# Reading a Minibinder Interface, Mutation by Mutation

The target is an acylglycerol kinase family protein from Lactiplantibacillus pentosus; the chain shown may be one domain of it. The binder is a small protein of helices and strands. Structures and binding effects alike were computed from models, not measured, so every one of them is a prediction.

Target sequence: MIAEYYIIINELAGSGHGKQVWETIKPILEQRQIHFEYRISEYAGHTIRLAAEYVKTIQRRPNITPVILVVGGDGTLNEALNGIMQVPQQDPIPIAYIPGGSGNDFARGLGMATDPEIALAQVLNNMRPRH

Starting binder sequence: MKTFRESVEESYEENKKRLARLKKRYEEMKESGEYSKEEIRRVRRQMNVAEIFGQLYQHLLDDGSLEETEVVAPEGNRGVIKNGFIYLYKKDEQ

A model of the two together, with the target as the first chain:
Amino acid sequence: MIAEYYIIINELAGSGHGKQVWETIKPILEQRQIHFEYRISEYAGHTIRLAAEYVKTIQRRPNITPVILVVGGDGTLNEALNGIMQVPQQDPIPIAYIPGGSGNDFARGLGMATDPEIALAQVLNNMRPRH
Amino acid sequence: MKTFRESVEESYEENKKRLARLKKRYEEMKESGEYSKEEIRRVRRQMNVAEIFGQLYQHLLDDGSLEETEVVAPEGNRGVIKNGFIYLYKKDEQ
């Protein structure tokens, strides 16, 4: 199975920290030839729409696993879940979270590092099969 | 200097306040009769996610970790955490 990432970034989270996280991980995704597309969330409620539009329009393909990756704070994650909840899913799409806000309670609870390179590696490794 | 537990406690309390406001809004919308089913359903979804977050914050306060946590929200929806990912399972409905 190959993962394809839909990445929603709140660049304003953490007084701009979300933008710095995104600027760190985007080149890594490109260098590693990870399949992804991304959208920047720009205002309250925007992440709800972006997530809802994605789950309404995504077409499942054989051997491809879509993953939603949220870069931001707990509020950005809350909005993403609200958007996803608009559409029933037979096979739920995995939702990953890289902290880019000032609070990272859920990210820490999920075991995610605050260093963006390490956090991205955790996301990518957790999607790979293990022997 | 704020500890992890203190940060989670603040988030838990803010989420409780948010849920209380959403519940009040939901009841007002239903009683007024002035709102579409879609508008009411939108607020109900916000309440469901706030319930999931509340249970997850409670698990963080109790255990310090969300790994392998499963929570049940209203209407039979479930949140499951595995390998650092969140999965939302919706009760089948239509």

The starting design sat across two target helices and the loop and strand beside them. Binder helix 1 met the end of one target helix, where Ser7 and Ser11 hydrogen-bonded to target Asp105. Binder helix 2 ran along the other, with Phe53 packed among target Leu77, Asn78, Leu81 and Phe106. After it, binder Leu66 packed against target Phe106, Gly109 and Leu110. Binder strand 3 lay along the target's edge: Ile86 paired through its backbone with target Ile95, while Phe85, Tyr87 and Tyr89 covered a proline-rich stretch.

## Leu60Ile

Leu60, on binder helix 2, packed on target Phe106 and Gly109. Isoleucine is just as greasy, but it branches closer to the backbone.

Predicted binding deteriorated versus the running best, which at this point was the starting design, and leucine stayed. Ile60 kept Gly109 but lost Phe106. Nearby, binder Leu66 also lost Phe106 and its backbone pairing with Gly109. The likely reason is shape: the same greasiness, branched differently, seems to have filled this spot less well.

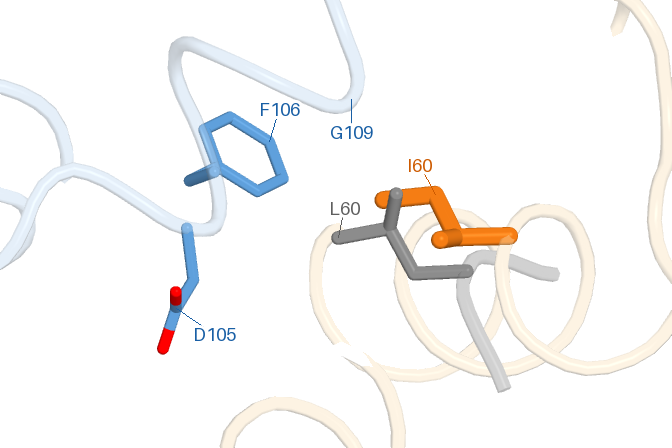
Close-up of Leu60Ile, with the old side chain in gray, the new one in orange and target residues Asp105, Phe106 and Gly109 in blue. Each close-up shows one of several predicted models, with close polar atoms joined by dashes; the text follows the consensus of the predictions, so the two can differ.

## Phe53Asp

Phe53, midway along binder helix 2, packed on target Leu77, Asn78, Leu81 and Phe106. This mutation put a small, negatively charged side chain in place of a large aromatic ring.

On the matter of Phe53Asp, predicted binding suffered, and the running best was unchanged. Asp53 hydrogen-bonded to target Asn78 and still touched Phe106, but the packing on both leucines was gone. A charged group probably could not repay the loss of a greasy ring among greasy neighbors.

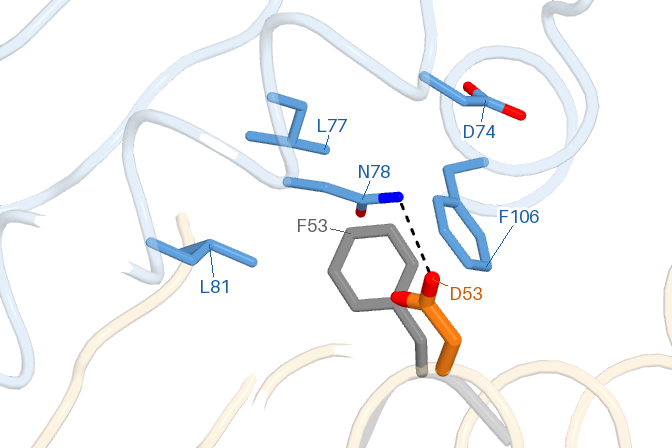
Close-up of Phe53Asp with target residues Asp74, Leu77, Asn78, Leu81 and Phe106.

## Arg42Phe/Arg45Lys/Leu56Tyr/Asp92Glu

Three of these mutations fell on binder helix 2 and one in the tail. Arg42 and Asp92 had no steady contact with the target. Arg45 packed on target Met85 and Gln86, and Leu56 on target Phe106.

The computed effect on binding was favorable, and all four mutations were carried forward. Tyr56 now hydrogen-bonded to the backbone of target Gly109 and packed on Gly109 and Leu110. Lys45 moved to target Ile48 and Asn82, and Glu92 reached target Gln90. Phe42 still had no steady contact, and helix 1 lost its contacts with Asp105 through Ser7 and Val8. Tyrosine's added polar group may have helped near Gly109, but the four arrived together and none can be credited alone.

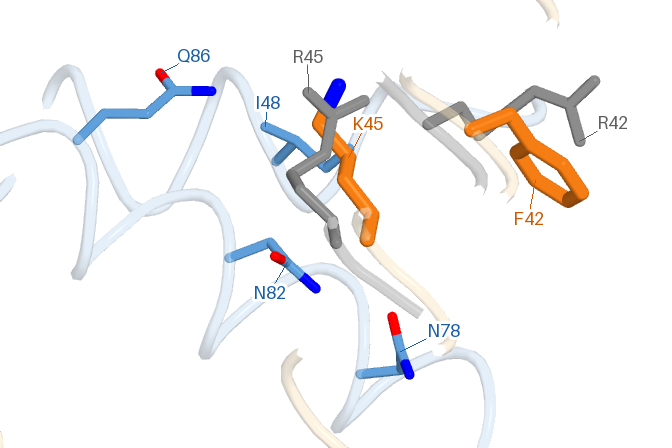
Close-up of Arg45Lys and Arg42Phe, the old binder laid onto the new pose, with target residues Ile48, Asn78, Asn82 and Gln86.

## Glu68Asp

Glu68 sat in the loop after helix 2, without a steady target contact. Aspartate keeps the negative charge on a side chain one carbon shorter.

Glu68Asp in the binder was predicted to strengthen binding to the target, and it joined the running best. Asp68 touched nothing on the target either. Instead the whole pose shifted: Phe4 packed on target Arg108 again, Ser7 and Val8 regained Asp105, and Lys45 left Ile48 and Asn82. From here on, Lys45 lay against Met85 and Gln86, and Phe42 against Ile48 and Gln86. The contacts show what changed, but not why so small a mutation would cause it.

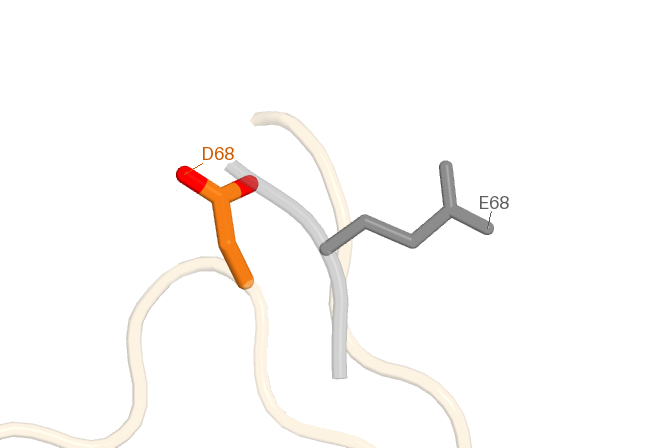
Close-up of Glu68Asp, where no target residue is close enough to be drawn.

## Tyr87Val

Tyr87, on binder strand 3, packed on target Pro92 and Pro94. Valine is smaller, with neither ring nor hydroxyl.

Predicted binding fell far below that of the running best, so tyrosine was kept. Val87 still touched both prolines, and neighboring Lys90 lost its hydrogen bonds to the backbone of target Ile84 and Val87. Aromatic rings pack well on prolines, so losing the ring is the likeliest cause.

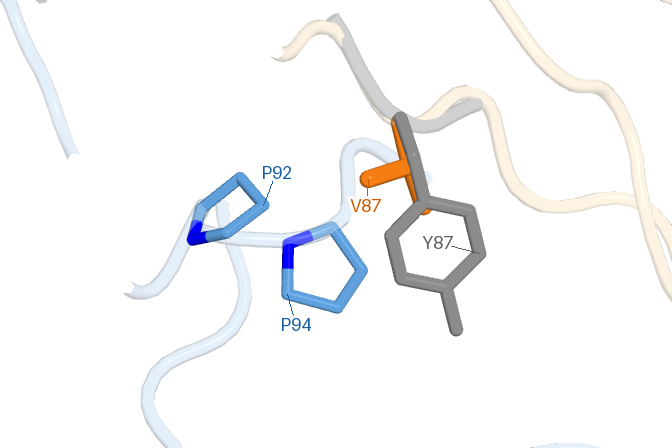
Close-up of Tyr87Val with target residues Pro92 and Pro94.

## Lys90Pro

Lys90, in the loop after strand 3, hydrogen-bonded through its side chain to the backbone of target Ile84 and Val87, and packed on Met85 and Gln89. Proline has no charge and cannot make those bonds.

On the matter of Lys90Pro, predicted binding was essentially unaffected, and the running best kept its lysine. Pro90 held only the packing on Met85. The lysine's hydrogen bonds therefore seem to add little by themselves, perhaps because a flexible, charged chain gives up contact with water to make them.

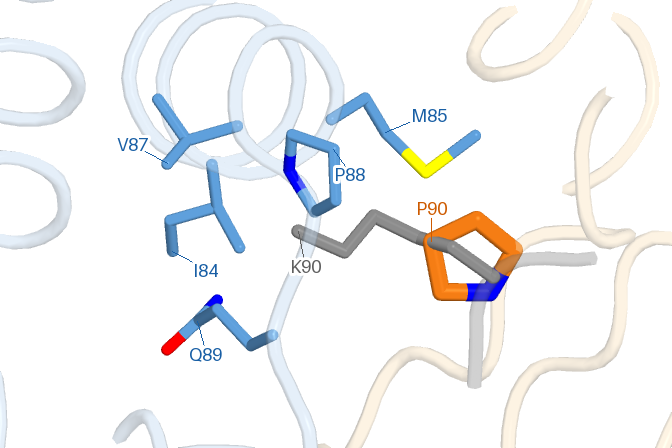
Close-up of Lys90Pro with target residues Ile84, Met85, Val87, Pro88 and Gln89.

## Lys45Ile/Gln46Arg/Asn77His/Leu88Phe

On binder helix 2, Lys45 packed on target Met85 and Gln86, and Gln46 on Asn82. On the strands, Asn77 packed on Met85 and Leu88 on Ile84.

The computed effect was strongly unfavorable, and none of the four was kept. Ile45 held its old contacts and added Asn82, and Phe88 packed on Met85 and Ile95. Arg46 and His77, however, made only glancing contact, and Leu66 lost its backbone pairing with target Gly109. Bulkier polar side chains at 46 and 77 may have fitted poorly, though the group cannot be untangled.

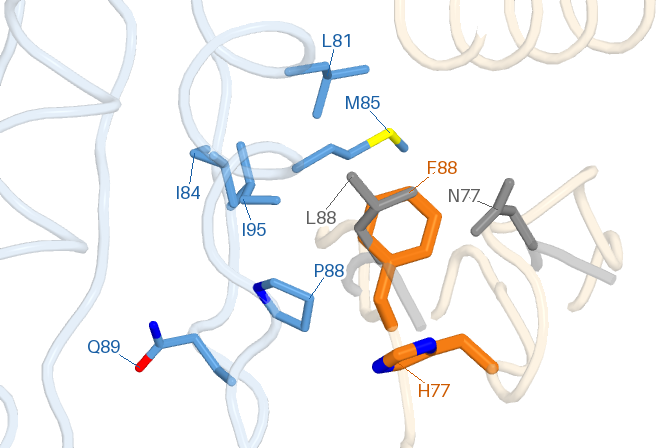
Close-up of Leu88Phe and Asn77His with target residues Leu81, Ile84, Met85, Pro88, Gln89 and Ile95.

## Phe42Leu/Leu66Asn/Asn83Tyr/Lys90Ser

Phe42 packed on target Ile48 and Gln86. Leu66 packed on Phe106 and Gly109 and paired with Gly109 through its backbone. Asn83 used its backbone to hydrogen-bond to target Asn126, and Lys90 had the contacts described above.

Together these mutations were predicted to weaken binding to the target severely, and all were dropped. Leu42 lost Ile48. Asn66 kept the backbone pairing and hydrogen-bonded to the backbone of target Gly111, but its packing was gone. Tyr83 only grazed the target, and Ser90 kept Met85 alone. Trading greasy leucine for polar asparagine beside Phe106 is a plausible part of the cost, not a proven one.

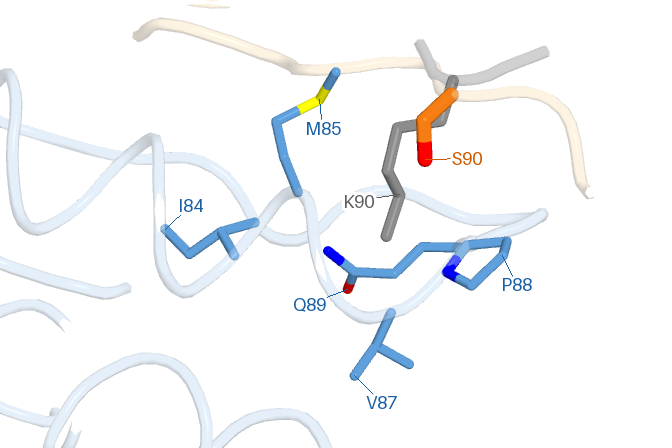
Close-up of Lys90Ser with target residues Ile84, Met85, Val87, Pro88 and Gln89.

## Glu67Asp

Glu67, in the loop beside Leu66, packed on target Leu110. This mutation shortened the side chain by one carbon and kept its charge.

Predicted binding deteriorated versus the running best, and glutamate stayed. Asp67 lost Leu110 and made only slight contact with Gly109. With the charge unchanged, reach is the likely difference.

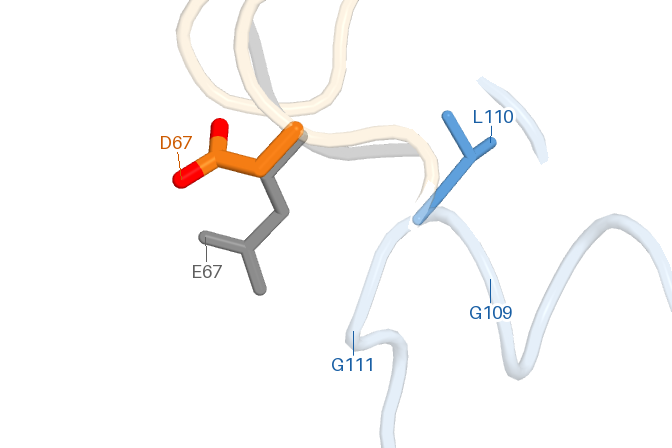
Close-up of Glu67Asp with target residues Gly109, Leu110 and Gly111.

## Met47Arg

Met47, on binder helix 2, had no steady contact with the target. Arginine is longer and positively charged.

On the matter of Met47Arg, predicted binding held about level, and methionine remained in the running best. Arg47 found no steady partner either. Binder Phe85 lost its packing on target Val67, while Ile86 gained packing on Ile95. A side chain that misses the target in both forms would be expected to matter little.

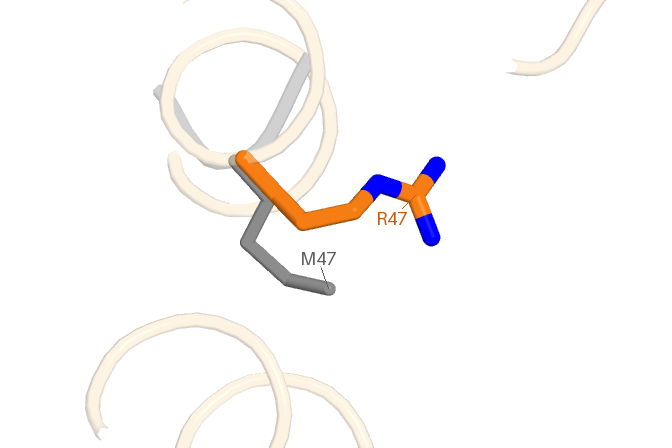
Close-up of Met47Arg, where no target residue is close enough to be drawn.

## Phe85Pro

Phe85, on binder strand 3, packed on target Val67, Pro94, Ala96 and Asn126. Proline is much smaller, and its ring ties up the backbone.

The computed effect was heavily unfavorable, and the mutation was discarded. The model did not settle on a reliable placement, so no new contacts can be described. Losing a large aromatic side chain from a greasy site is a reasonable explanation, and proline may also have disturbed the strand.

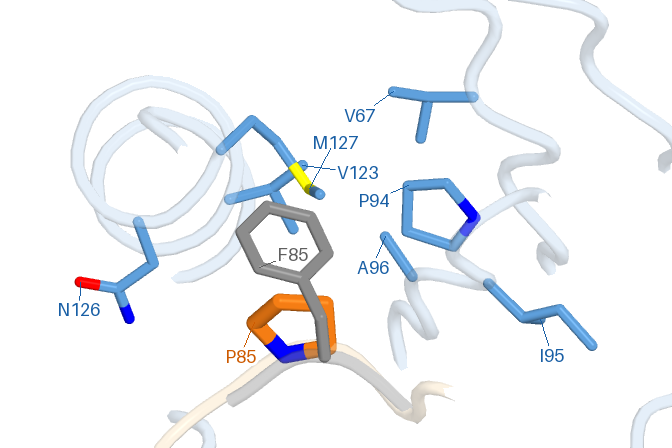
Close-up of Phe85Pro with target residues Val67, Pro94, Ile95, Ala96, Val123, Asn126 and Met127.

## Asn77Gln

Asn77, on binder strand 2, packed on target Met85. Glutamine has the same amide group on a chain one carbon longer.

Asn77Gln in the binder was predicted to weaken binding to the target, and asparagine was retained. Gln77 still packed on Met85, but nearby Lys90 lost Met85 and its hydrogen bonds to the target backbone. The extra length may have crowded this spot.

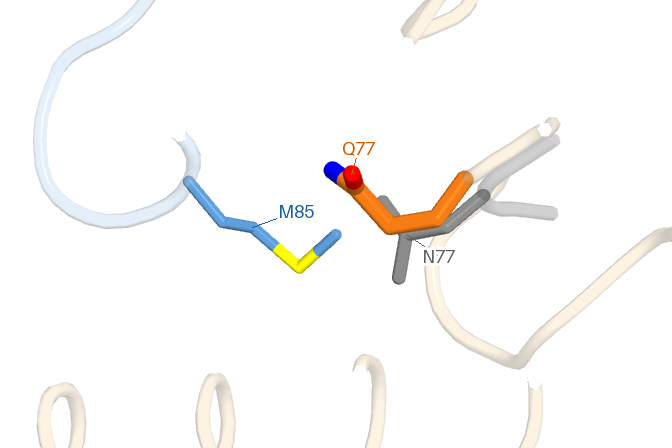
Close-up of Asn77Gln with target residue Met85.

## Gln46Leu/Leu66Gln/Glu67Tyr/Gly84Leu

Gln46 packed on target Asn82, Leu66 on Phe106 and Gly109, and Glu67 on Leu110. Gly84, in the turn before strand 3, lay lightly against Ile95, Leu110 and Asn126.

Predicted binding dropped far below the running best, which kept all four original residues. The modelled placement was too uncertain for any new contact to be trusted. Polar glutamine in Leu66's greasy site may have contributed, but the mutations cannot be separated.

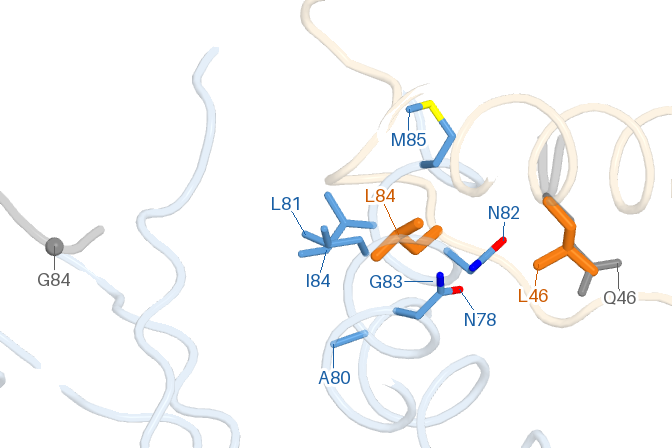
Close-up of Gly84Leu and Gln46Leu, the variant laid onto the earlier design's pose, with target residues Asn78, Ala80, Leu81, Asn82, Gly83, Ile84 and Met85.

## Gly84Trp

This mutation placed the largest natural side chain where Gly84 had only brushed target Ile95, Leu110 and Asn126.

On the matter of Gly84Trp, predicted binding suffered badly, and glycine stayed. Trp84 did pack on target Met112 and Asn126. Elsewhere, Tyr57 lost its hydrogen bond to Asp74, and Leu66 lost Phe106 and its backbone pairing with Gly109. The likely reason is bulk: the new contacts came at the expense of established ones.

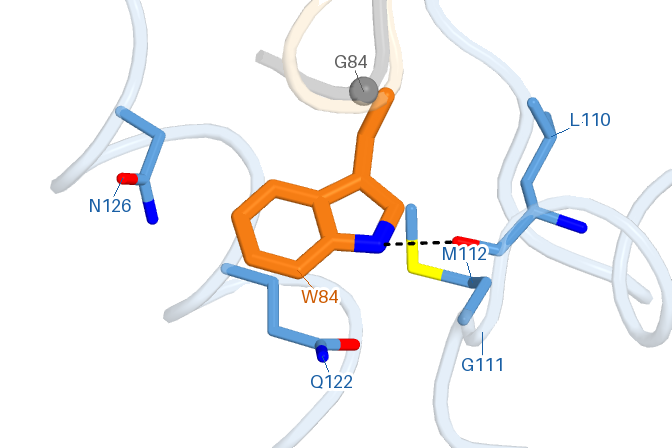
Close-up of Gly84Trp with target residues Leu110, Gly111, Met112, Gln122 and Asn126.

## Tyr89Phe

Tyr89, near the end of binder strand 3, packed on target Pro92. Phenylalanine keeps the ring and drops the hydroxyl.

The computed effect on binding was unfavorable, and tyrosine was kept. Phe89 still packed on Pro92, while Lys45 and Lys90 both lost target Met85. The hydroxyl is the only chemical difference, yet it had shown no bond to the target, so the contacts leave this result largely unexplained.

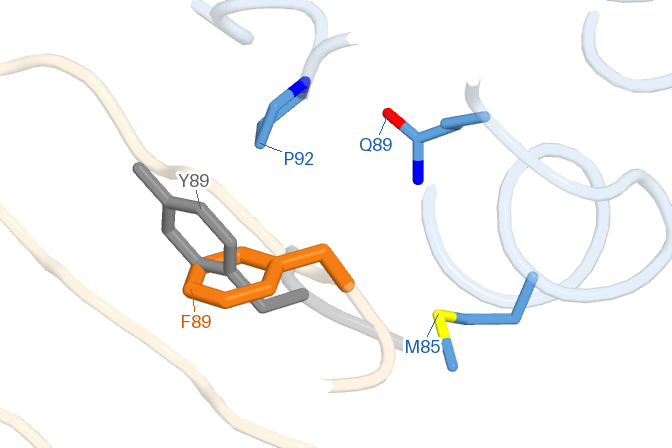
Close-up of Tyr89Phe with target residues Met85, Gln89 and Pro92.

## Lys45Leu

Lys45 packed on target Met85 and Gln86. Leucine is shorter and has no charge.

Lys45Leu in the binder was predicted to weaken binding to the target greatly, and lysine remained. Leu45 touched the same two residues, but Arg41 lost its hydrogen bond to the backbone of Gln86, and Lys90 lost Met85. With direct packing preserved, the missing positive charge is a candidate cause, although no charged partner was seen.

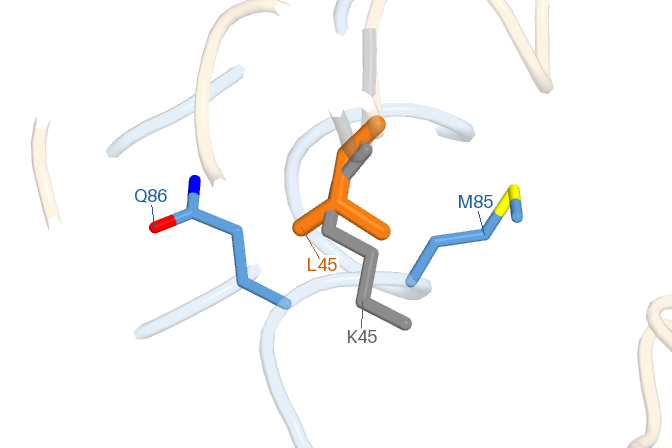
Close-up of Lys45Leu with target residues Met85 and Gln86.

## Phe42Pro/Tyr56Lys/Tyr57Val/Ile86Met

Phe42 packed on target Ile48 and Gln86, and Tyr56 on Phe106. Tyr57 hydrogen-bonded to Asp74. Ile86 packed on Leu77 and Phe106 and paired through its backbone with Ile95.

Predicted binding deteriorated sharply versus the running best, and all four mutations were rejected. No dependable new contacts emerged from the model. Valine cannot make Tyr57's side-chain hydrogen bond, which may be one loss among several.

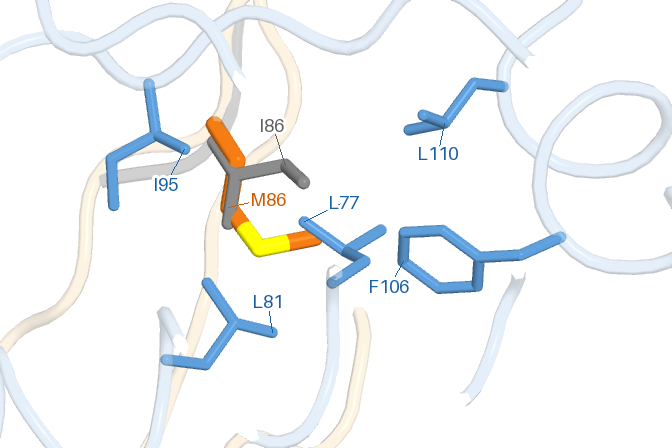
Close-up of Ile86Met with target residues Leu77, Leu81, Ile95, Phe106 and Leu110.

## Arg18Gln/Val49Thr/Phe53Gln/Tyr87Ile

Arg18, on binder helix 1, only skimmed target Asn78 and Asn82. Val49 packed on Leu81, Asn82 and Met85. Phe53 and Tyr87 held the greasy and proline contacts described earlier.

On the matter of this foursome, predicted binding suffered severely, and the running best stood. Again the modelled placement was unreliable. Removing two aromatic rings from the interface probably hurt, in keeping with Phe53Asp and Tyr87Val, but the shares of the four remain unknown.

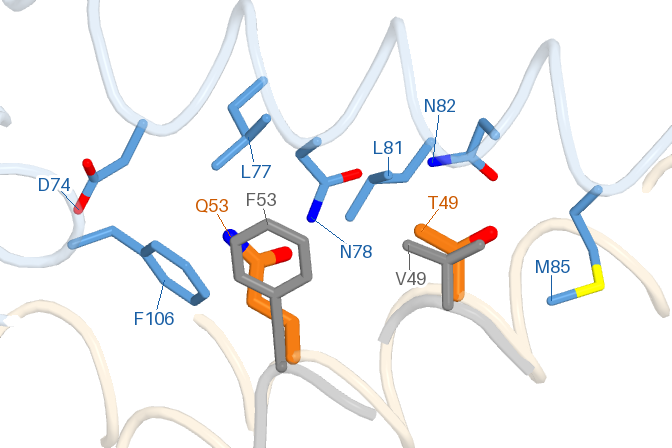
Close-up of Phe53Gln and Val49Thr, the variant laid onto the earlier design's pose, with target residues Asp74, Leu77, Asn78, Leu81, Asn82, Met85 and Phe106.

## The best design

The overall best was the starting design plus Arg42Phe, Arg45Lys, Leu56Tyr, Asp92Glu and Glu68Asp. It was predicted to bind far better than the start.

Best binder sequence: MKTFRESVEESYEENKKRLARLKKRYEEMKESGEYSKEEIRFVRKQMNVAEIFGQYYQHLLDDGSLEDTEVVAPEGNRGVIKNGFIYLYKKEEQ

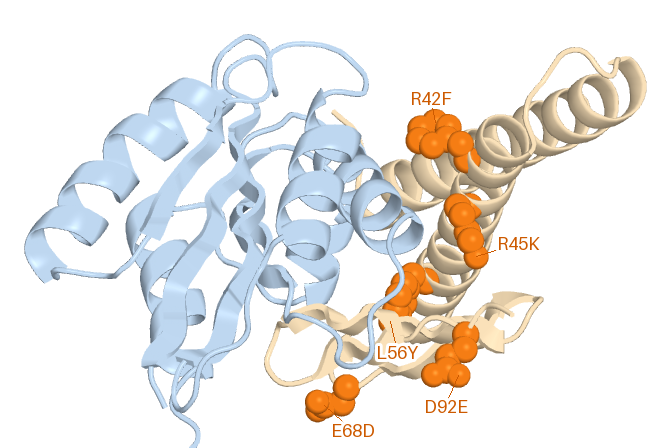
The whole final complex, with the target in pale blue, the binder in pale orange and the side chains that differ from the start as orange spheres.

## What this target wants from a binder

The predictions favor a greasy, aromatic core on binder helix 2. Phe53 belongs among target Leu77, Leu81 and Phe106; aspartate there was unfavorable, and glutamine appeared only in a failing group. Leucine was preferred to isoleucine at 60. Phe42 and Tyr56 came in with a favorable group, and their later replacements fell in unfavorable ones, so their individual worth is likely but unproven.

At position 45, next to target Met85 and Gln86, the predictions favor a basic residue. Leucine was costly there even though it kept the same contacts.

Along strand 3, they favor aromatic side chains facing the target's prolines and the neighboring greasy surface: Phe85, Tyr87 and Tyr89. Avoid valine at 87 and proline at 85, and keep the tyrosine hydroxyl at 89, even though its role is unclear.

The turns and loops call for close attention to size. Glycine suits position 84, where tryptophan was harmful. Glutamate was better than aspartate at 67, and asparagine better than glutamine at 77. Leu66 looks well matched to target Phe106 and Gly109, but its polar replacements were never tested alone.

Some positions are more forgiving. Met47 tolerated arginine, and Lys90 tolerated proline despite losing hydrogen bonds, so a visible bond is not always a valuable one. Glu68Asp teaches the converse: a residue that never touches the target can still alter how the binder is predicted to sit.